Target, a type II toxin-antitoxin system RelE/ParE family toxin: MTYQVRYEREAQKALKKMDKFQAKVILNWIEKKLVGTDDPRRYGKGLTANKSGYWRYRVGAYRIIADISEQEVTILILSIGHRSEVYK
Starting binder, a 64-residue minibinder: MDEDELNRIASDMEDILELLIAAVKENPGDEELKRIAEDFKGIYDRFSDMVLEIQMRSYLEENQ

Predicted starting complex, target first:
């Protein structure tokens, strides 16, 4: 069972707004590690304070928040934020 | 040590930093705690920059 990746509107906006090189690094990482994976949780950590079961990944200076659906076999990228904004 | 392991360490350090920042906010008059948090942030930033350099180098080597 292999996962597909989709991007929510907020994540798309973040990718368009950030530095172009950083966006390429993030997208390449997602392509290598997440697209087509059978283990979507391997390279990240769960959000223990969130009952939704959201997952997070770290790439470069950015944190990626995702919703992993086994039912749809999909990793939905919810948001991408710079580490300096992590506690806001 | 591989890139993925270093990245995981950076993620764990970031979690610790978040806890320290929260502790400083809960104890606004504790100057020693604030200084400790500032020092840890400096160490984290340095480590994070090293991991970033490794990730960027890997990207360039793969996409030349």
């Amino acid at each position: 069972m292999t996962y597909q990746v989709r991007y929510e509107r907020e994540a798309q906006k973040a990718l368009k707004k950030m530095d172009k090189f950083q966006a390429k690094v993030i997208l390449n990482w997602i392509e290598k590690k997440l697209v087509g994976t059978d283990d979507p949780r391997r390279y990240g950590k769960g959000l223990t304070a969130n009952k939704s079961g959201y997952w997070r990944y770290r790439v470069g200076a950015y944190r990626i928040i995702a919703d992993i659906s086994e039912q749809e076999v999909t990793i939905l990228i919810l948001s991408i934020g710079h580490r300096s904004e992590v506690y806001k | 040590m591989d890139e993925d392991e270093l990245n995981r360490i950076a993620s764990d350090m970031e979690d610790i930093l978040e806890l320290l920042i929260a502790a400083v906010k809960e104890n606004p008059g504790d100057e020693e705690l604030k200084r400790i948090a500032e020092d840890f942030k400096g160490i984290y930033d340095r480590f994070s920059d090293m991991v970033l350099e490794i990730q960027m180098r890997s990207y360039l080597e793969e996409n030349q």

Toxins of this family are normally held in check by a partner antitoxin. The site is strongly basic: target residues Lys32, Lys33, Lys45, Arg56, Arg58, Arg63 and Arg83 spread positive charge across it. Among them lie greasier surfaces, notably Phe21, Val25 and Trp29 on the helices and Tyr87 near the C-terminus, plus a small-residue stretch at Gly60 and Ala61.

The binder meets this site with two helices. Helix 1 is largely acidic, with Asp4, Asp12, Glu14, Asp15 and Glu18 all modelled in salt bridges. Helix 2 is mixed: Tyr44, Ser48 and Asp49 face Arg58 and Arg83, while Leu52, Met56, Tyr59 and Leu60 cover Gly60 and the Phe21 area.

Every structure and every effect on binding described here was computed; nothing was measured. Each variant is compared with the working design, the one carried forward at that point.

### Variant 1: D15N

This mutation, in helix 1 of the binder, is expected to reduce affinity, and it was not kept. Asp15 had formed salt bridges with target Lys45 and Arg56. The model gave no dependable placement for the variant, so Asn15's contacts cannot be described. Asparagine is similar in size but uncharged, so the lost charge is the likely reason.

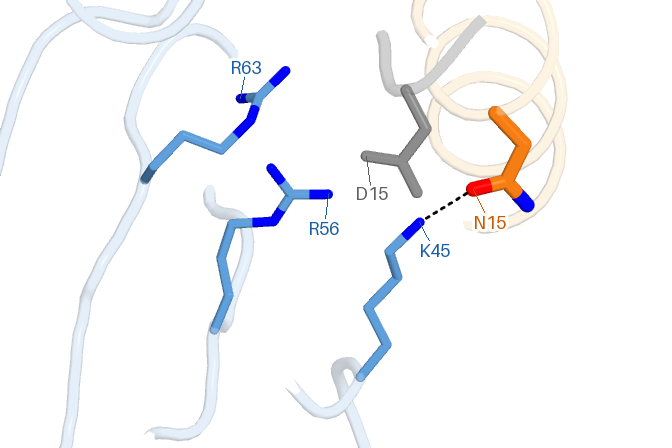
D15N, with the old side chain in gray, the new one in orange and target residues Lys45, Arg56 and Arg63 in blue. In every panel, a dashed line is a polar contact in that particular model; the description keeps to bonds found in a majority of the models.

### Variant 2: D45E

The mutation lengthens an acidic side chain in helix 2, and the variant outperforms the starting design in silico. It became the working design. Asp45 had made only slight contact with target Arg83; Glu45 forms a salt bridge with it and lies against it, while the residue's backbone also hydrogen-bonds to Arg83. The longer side chain probably reaches the arginine better.

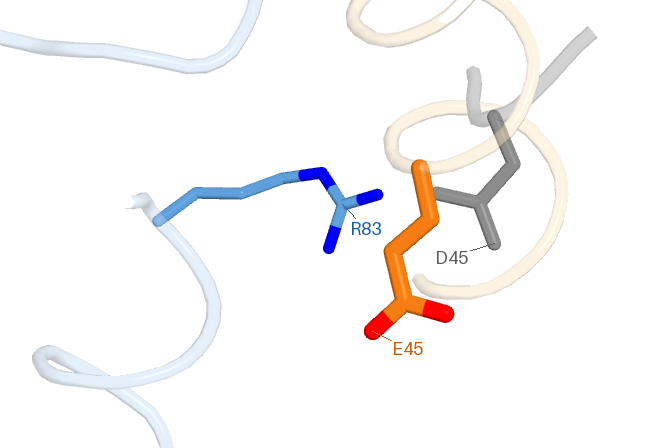
D45E beside target residue Arg83.

### Variant 3: E14D

Here an acid in helix 1 was shortened, and computed binding goes down by a large margin. The working design stayed as it was. Glu14 had bridged to target Arg56, Arg58 and Arg63 and hydrogen-bonded to Tyr87. The variant's pose was too uncertain to read. Since aspartate keeps the charge, the shorter reach is the probable problem.

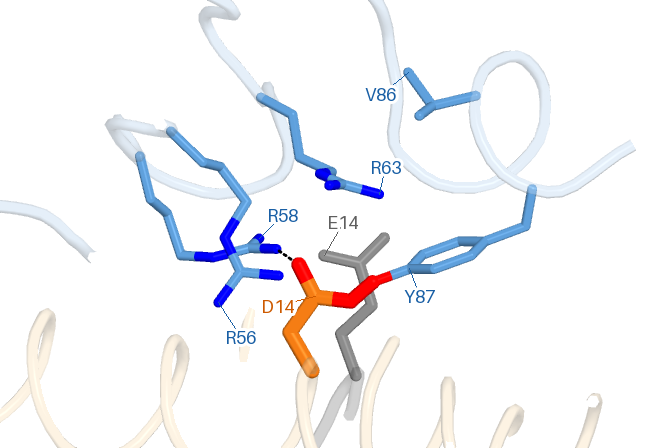
E14D, with target residues Arg56, Arg58, Arg63, Val86 and Tyr87.

### Variant 4: N7S/E14A

Two helix 1 mutations were made together, and the pair ranks far lower than the working design, which was retained. Asn7 had hydrogen-bonded to the backbone of target Arg58 and Gly60, and Glu14 had held its three arginines and Tyr87. No trustworthy pose emerged. Alanine can supply neither charge nor hydrogen bond, which may explain much of the loss, but the share due to N7S cannot be separated.

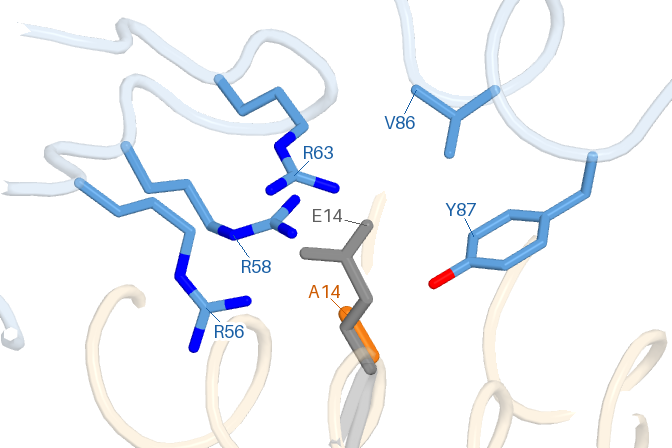
E14A, from the N7S/E14A variant laid onto the earlier design's pose, with target residues Arg56, Arg58, Arg63, Val86 and Tyr87.

### Variant 5: S48N

With this mutation in helix 2, the variant badly underperforms in silico and was dropped. Ser48 had touched target Ala61, shared a backbone-to-backbone hydrogen bond with it, and hydrogen-bonded to Arg83. The variant's placement was unreliable. Asparagine is also polar but larger, so a lack of room beside Ala61 is a plausible cause.

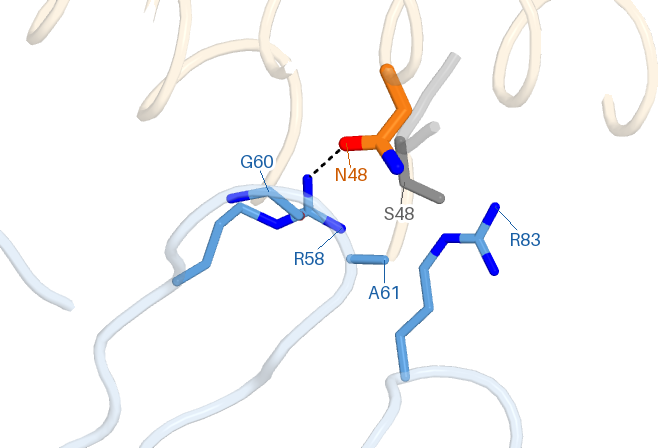
S48N near target residues Arg58, Gly60, Ala61 and Arg83.

### Variant 6: D12L

Swapping this helix 1 acid for a greasy residue is expected to reduce affinity greatly, so Asp12 remained. Its one listed contact was a salt bridge with target Lys45. Leucine cannot make that bridge, and an oily side chain is a poor match for a lysine's charge. Where Leu12 would sit is unclear from the model.

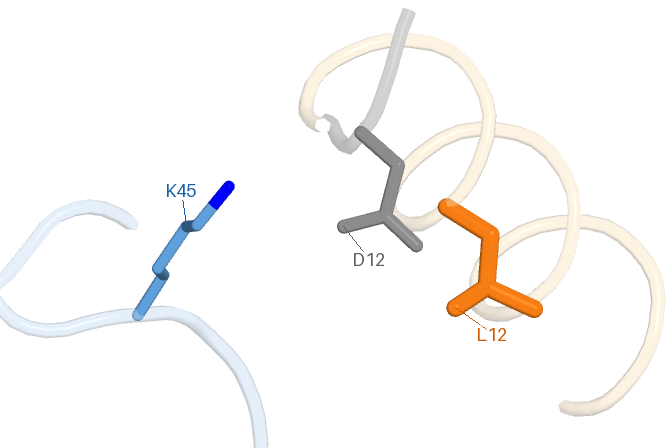
D12L and target residue Lys45.

### Variant 7: E14Q

This mutation keeps the length of Glu14 but removes its charge. The variant ranks far lower, and the working design was unchanged. Glutamine could still hydrogen-bond, yet it cannot form salt bridges with target Arg56, Arg58 and Arg63. Although the pose was again unresolved, the result suggests that charge matters here as well as length.

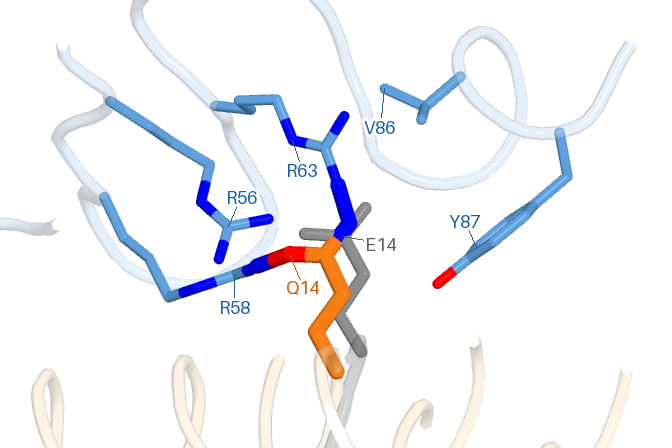
E14Q, with target residues Arg56, Arg58, Arg63, Val86 and Tyr87.

### Variant 8: Y44Q

Replacing this helix 2 aromatic lowers computed binding, though less drastically than the Glu14 mutations, and Tyr44 was kept. Tyr44 had covered target Arg58 and Arg83 and hydrogen-bonded to Arg58; Gln44 holds no lasting contact with the target. Nearby, Glu14 exchanged its bridge to Arg56 for one to Arg83, and Ser11 lost its hydrogen bond to Arg58. The loss of a broad aromatic surface over the arginines probably contributes.

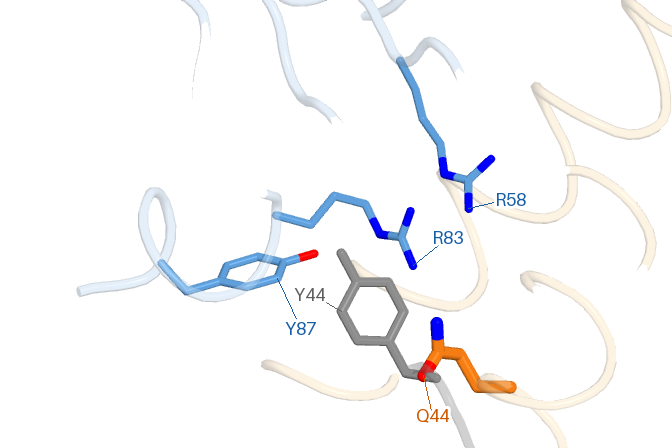
Y44Q, with target residues Arg58, Arg83 and Tyr87.

### Variant 9: E14K

This mutation reverses the charge at position 14, and a large drop in affinity is predicted. Glu14 stayed in the working design. A lysine here would face target Arg56, Arg58 and Arg63, so like charges would be expected to repel. No firm pose was obtained to show how the side chain responds.

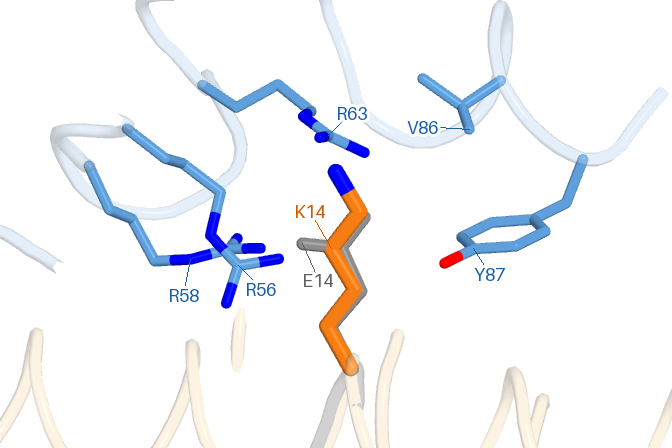
E14K laid onto the earlier design's pose, with target residues Arg56, Arg58, Arg63, Val86 and Tyr87.

### Variant 10: E45F

Here the acid at position 45 gave way to an aromatic, and the variant ranks far higher in silico. It became the new working design. The salt bridge with target Arg83 is gone, but the backbone hydrogen bond to Arg83 remains, and Phe45 now covers Arg83, Ser84 and Tyr87. Tyr44 also gains contact with Tyr87. The wider aromatic contact appears to outweigh the lost charge pair.

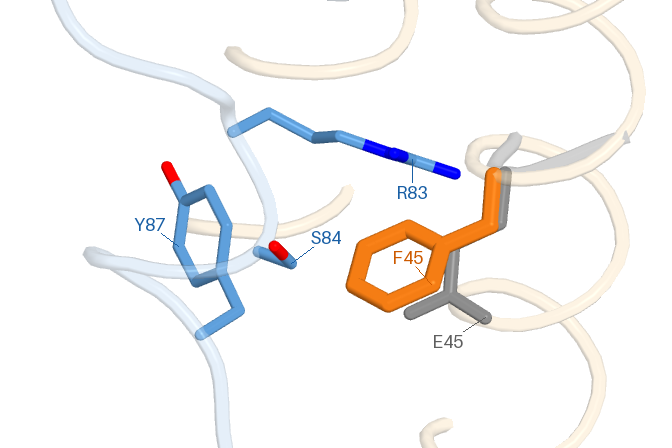
E45F, with target residues Arg83, Ser84 and Tyr87.

### Variant 11: E18Q

Neutralizing this helix 1 acid leaves predicted affinity essentially unchanged, and the mutation was not adopted. Both Glu18 and Gln18 touch target Tyr87 and hydrogen-bond to it. In this working design Glu18 had no salt bridge to lose, which fits the flat result. The only other listed change is that Phe45 loses its contact with Ser84.

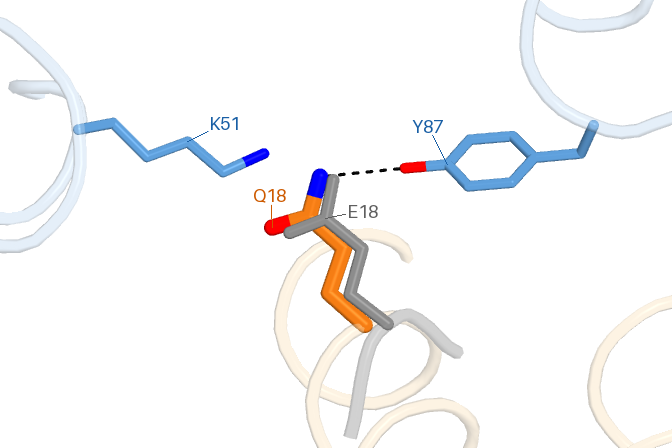
E18Q, with target residues Lys51 and Tyr87.

### Variant 12: K41Y

This mutation at the start of the helix 2 contact surface is expected to reduce affinity severely, and Lys41 was retained. The lysine side chain had hydrogen-bonded to the backbone of target Lys88. The variant could not be placed with confidence. Tyrosine is bulkier and more rigid, and may not replace that contact.

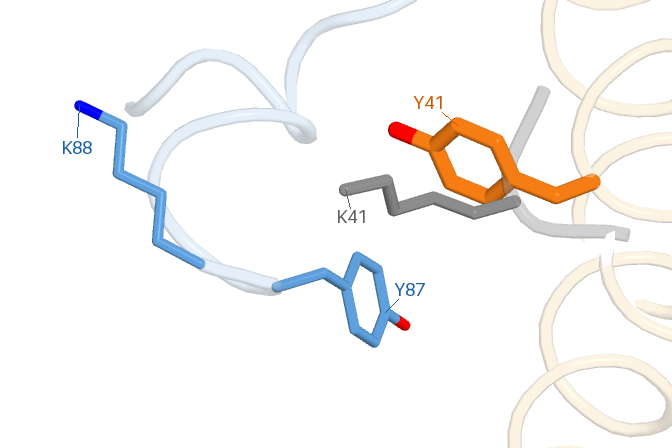
K41Y, with target residues Tyr87 and Lys88.

### Variant 13: D4E/Y44F

One mutation in each helix was made, and together they outperform the working design in silico; both were carried forward. Glu4 hydrogen-bonds to target Trp29 and touches Trp29, Lys33 and Tyr43, whereas Asp4 had bridged to Lys33 and touched Tyr43. Phe44 gives up the hydrogen bond to Arg58 but still covers Arg58, Arg83 and Tyr87. Elsewhere, Glu18 gains a salt bridge with Arg63, while Ser11 loses its backbone hydrogen bond to Arg56. The longer Glu4 may help by reaching Trp29, but the two contributions were not separated.

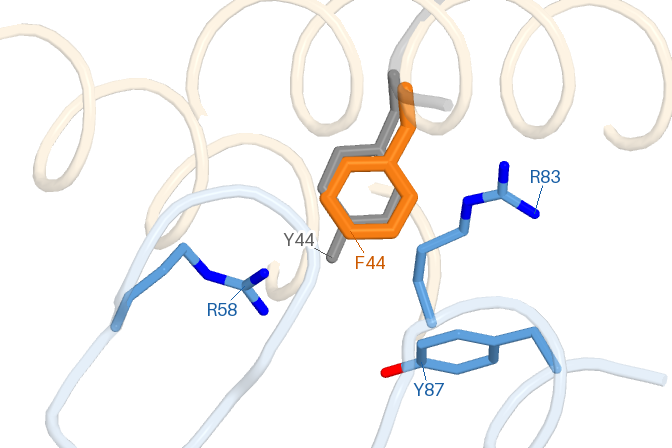
Y44F, from the D4E/Y44F variant, with target residues Arg58, Arg83 and Tyr87.

### Variant 14: N7Q/F45Y

Again both helices changed, and computed binding goes down sharply; neither mutation was kept. Gln7 preserves the hydrogen bonds to the backbone of target Arg58 and Gly60 and adds contact with Val59. Tyr45, by contrast, touches only Arg83, losing Ser84 and Tyr87. The added hydroxyl may suit this greasy contact poorly, but the contacts alone cannot divide the blame.

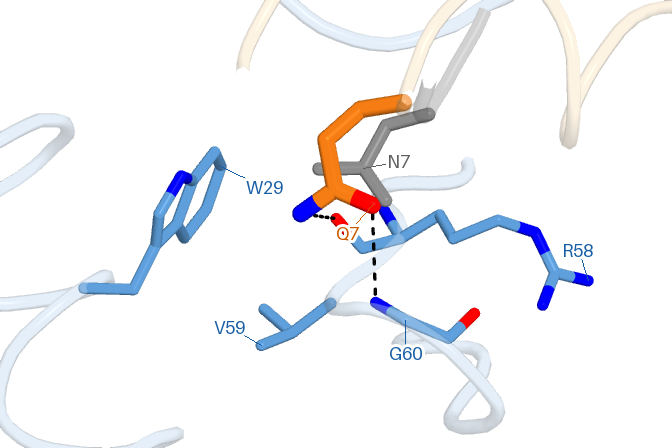
N7Q, from the N7Q/F45Y variant, with target residues Trp29, Arg58, Val59 and Gly60.

### Variant 15: L60V

Trimming this helix 2 side chain makes almost no difference to predicted affinity, and Leu60 stayed. Leucine and valine both rest against target Phe21. Both are greasy, so the smaller one seems to serve about as well.

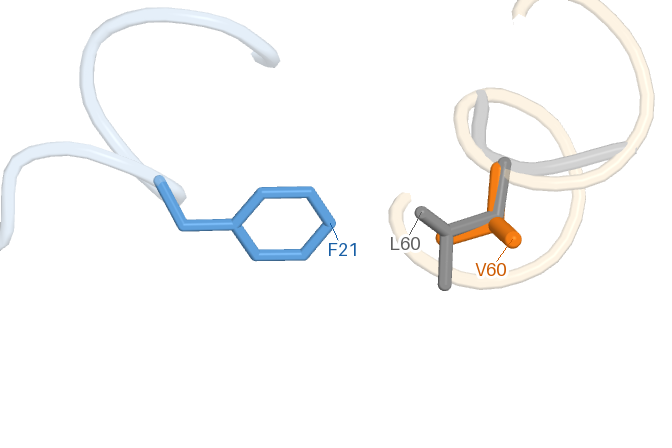
L60V against target residue Phe21.

### Variant 16: L52S

Replacing this helix 2 leucine with a small polar residue puts the variant far below the working design in silico, and it was rejected. Leu52 had covered target Gly60, Ala61 and Tyr62; Ser52 has only a hydrogen bond to the backbone of Ala61. Gln55 also loses contact with Val59, and Met56 with Val25. The loss of greasy surface is the likely cause, and one new hydrogen bond does not make up for it.

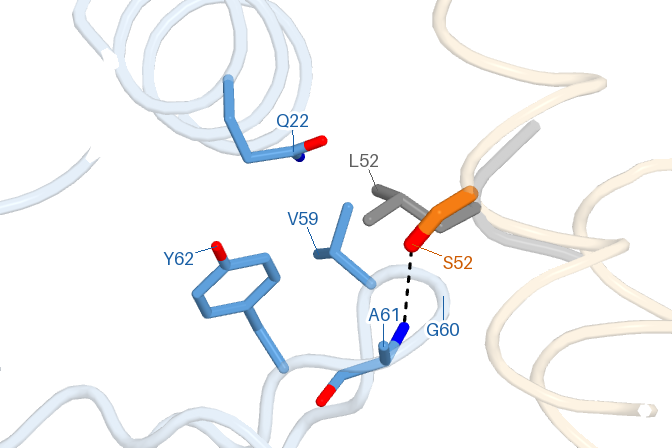
L52S, with target residues Gln22, Val59, Gly60, Ala61 and Tyr62.

### The final design and what this target wants

The highest-ranked design overall is the one from D4E/Y44F, which also carries Phe45. It is predicted to bind far better than the starting design.
Final binder: MDEEELNRIASDMEDILELLIAAVKENPGDEELKRIAEDFKGIFFRFSDMVLEIQMRSYLEENQ

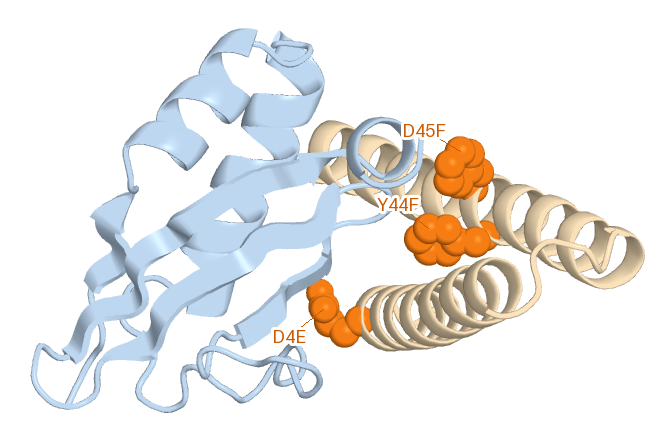
The whole final complex, with the target in pale blue, the binder in pale orange and the side chains that differ from the start as orange spheres.

The predictions favor an acidic helix 1 against the target's lysines and arginines. Position 14 is the clearest case: it wants glutamate, with both its charge and its length, since Asp, Gln and Lys all ranked far lower. Aspartate is favored at 12, facing Lys45, and at 15, facing Lys45 and Arg56. Not every acid counts equally, as Glu18 could become glutamine at little predicted cost, at least before its bridge to Arg63 appeared.

Helix 2 wants flat, greasy contact around Arg58, Arg83 and Tyr87. Phenylalanine at 45 ranked well above either acid. An aromatic is preferred over glutamine at 44, where phenylalanine was accepted alongside D4E. Tyrosine at 45 looks doubtful, though it was tried only together with N7Q. Further along, Leu52 should stay greasy against Gly60, Ala61 and Tyr62, while position 60 tolerates leucine or valine against Phe21. Ser48 is best left small, and Lys41 best left as lysine.

The things to avoid, then, are removing or reversing charge opposite the arginines, adding bulk beside Ala61, and putting a polar side chain where Leu52 sits. The roles of Glu4 and Asn7 remain less certain, because neither position was changed alone.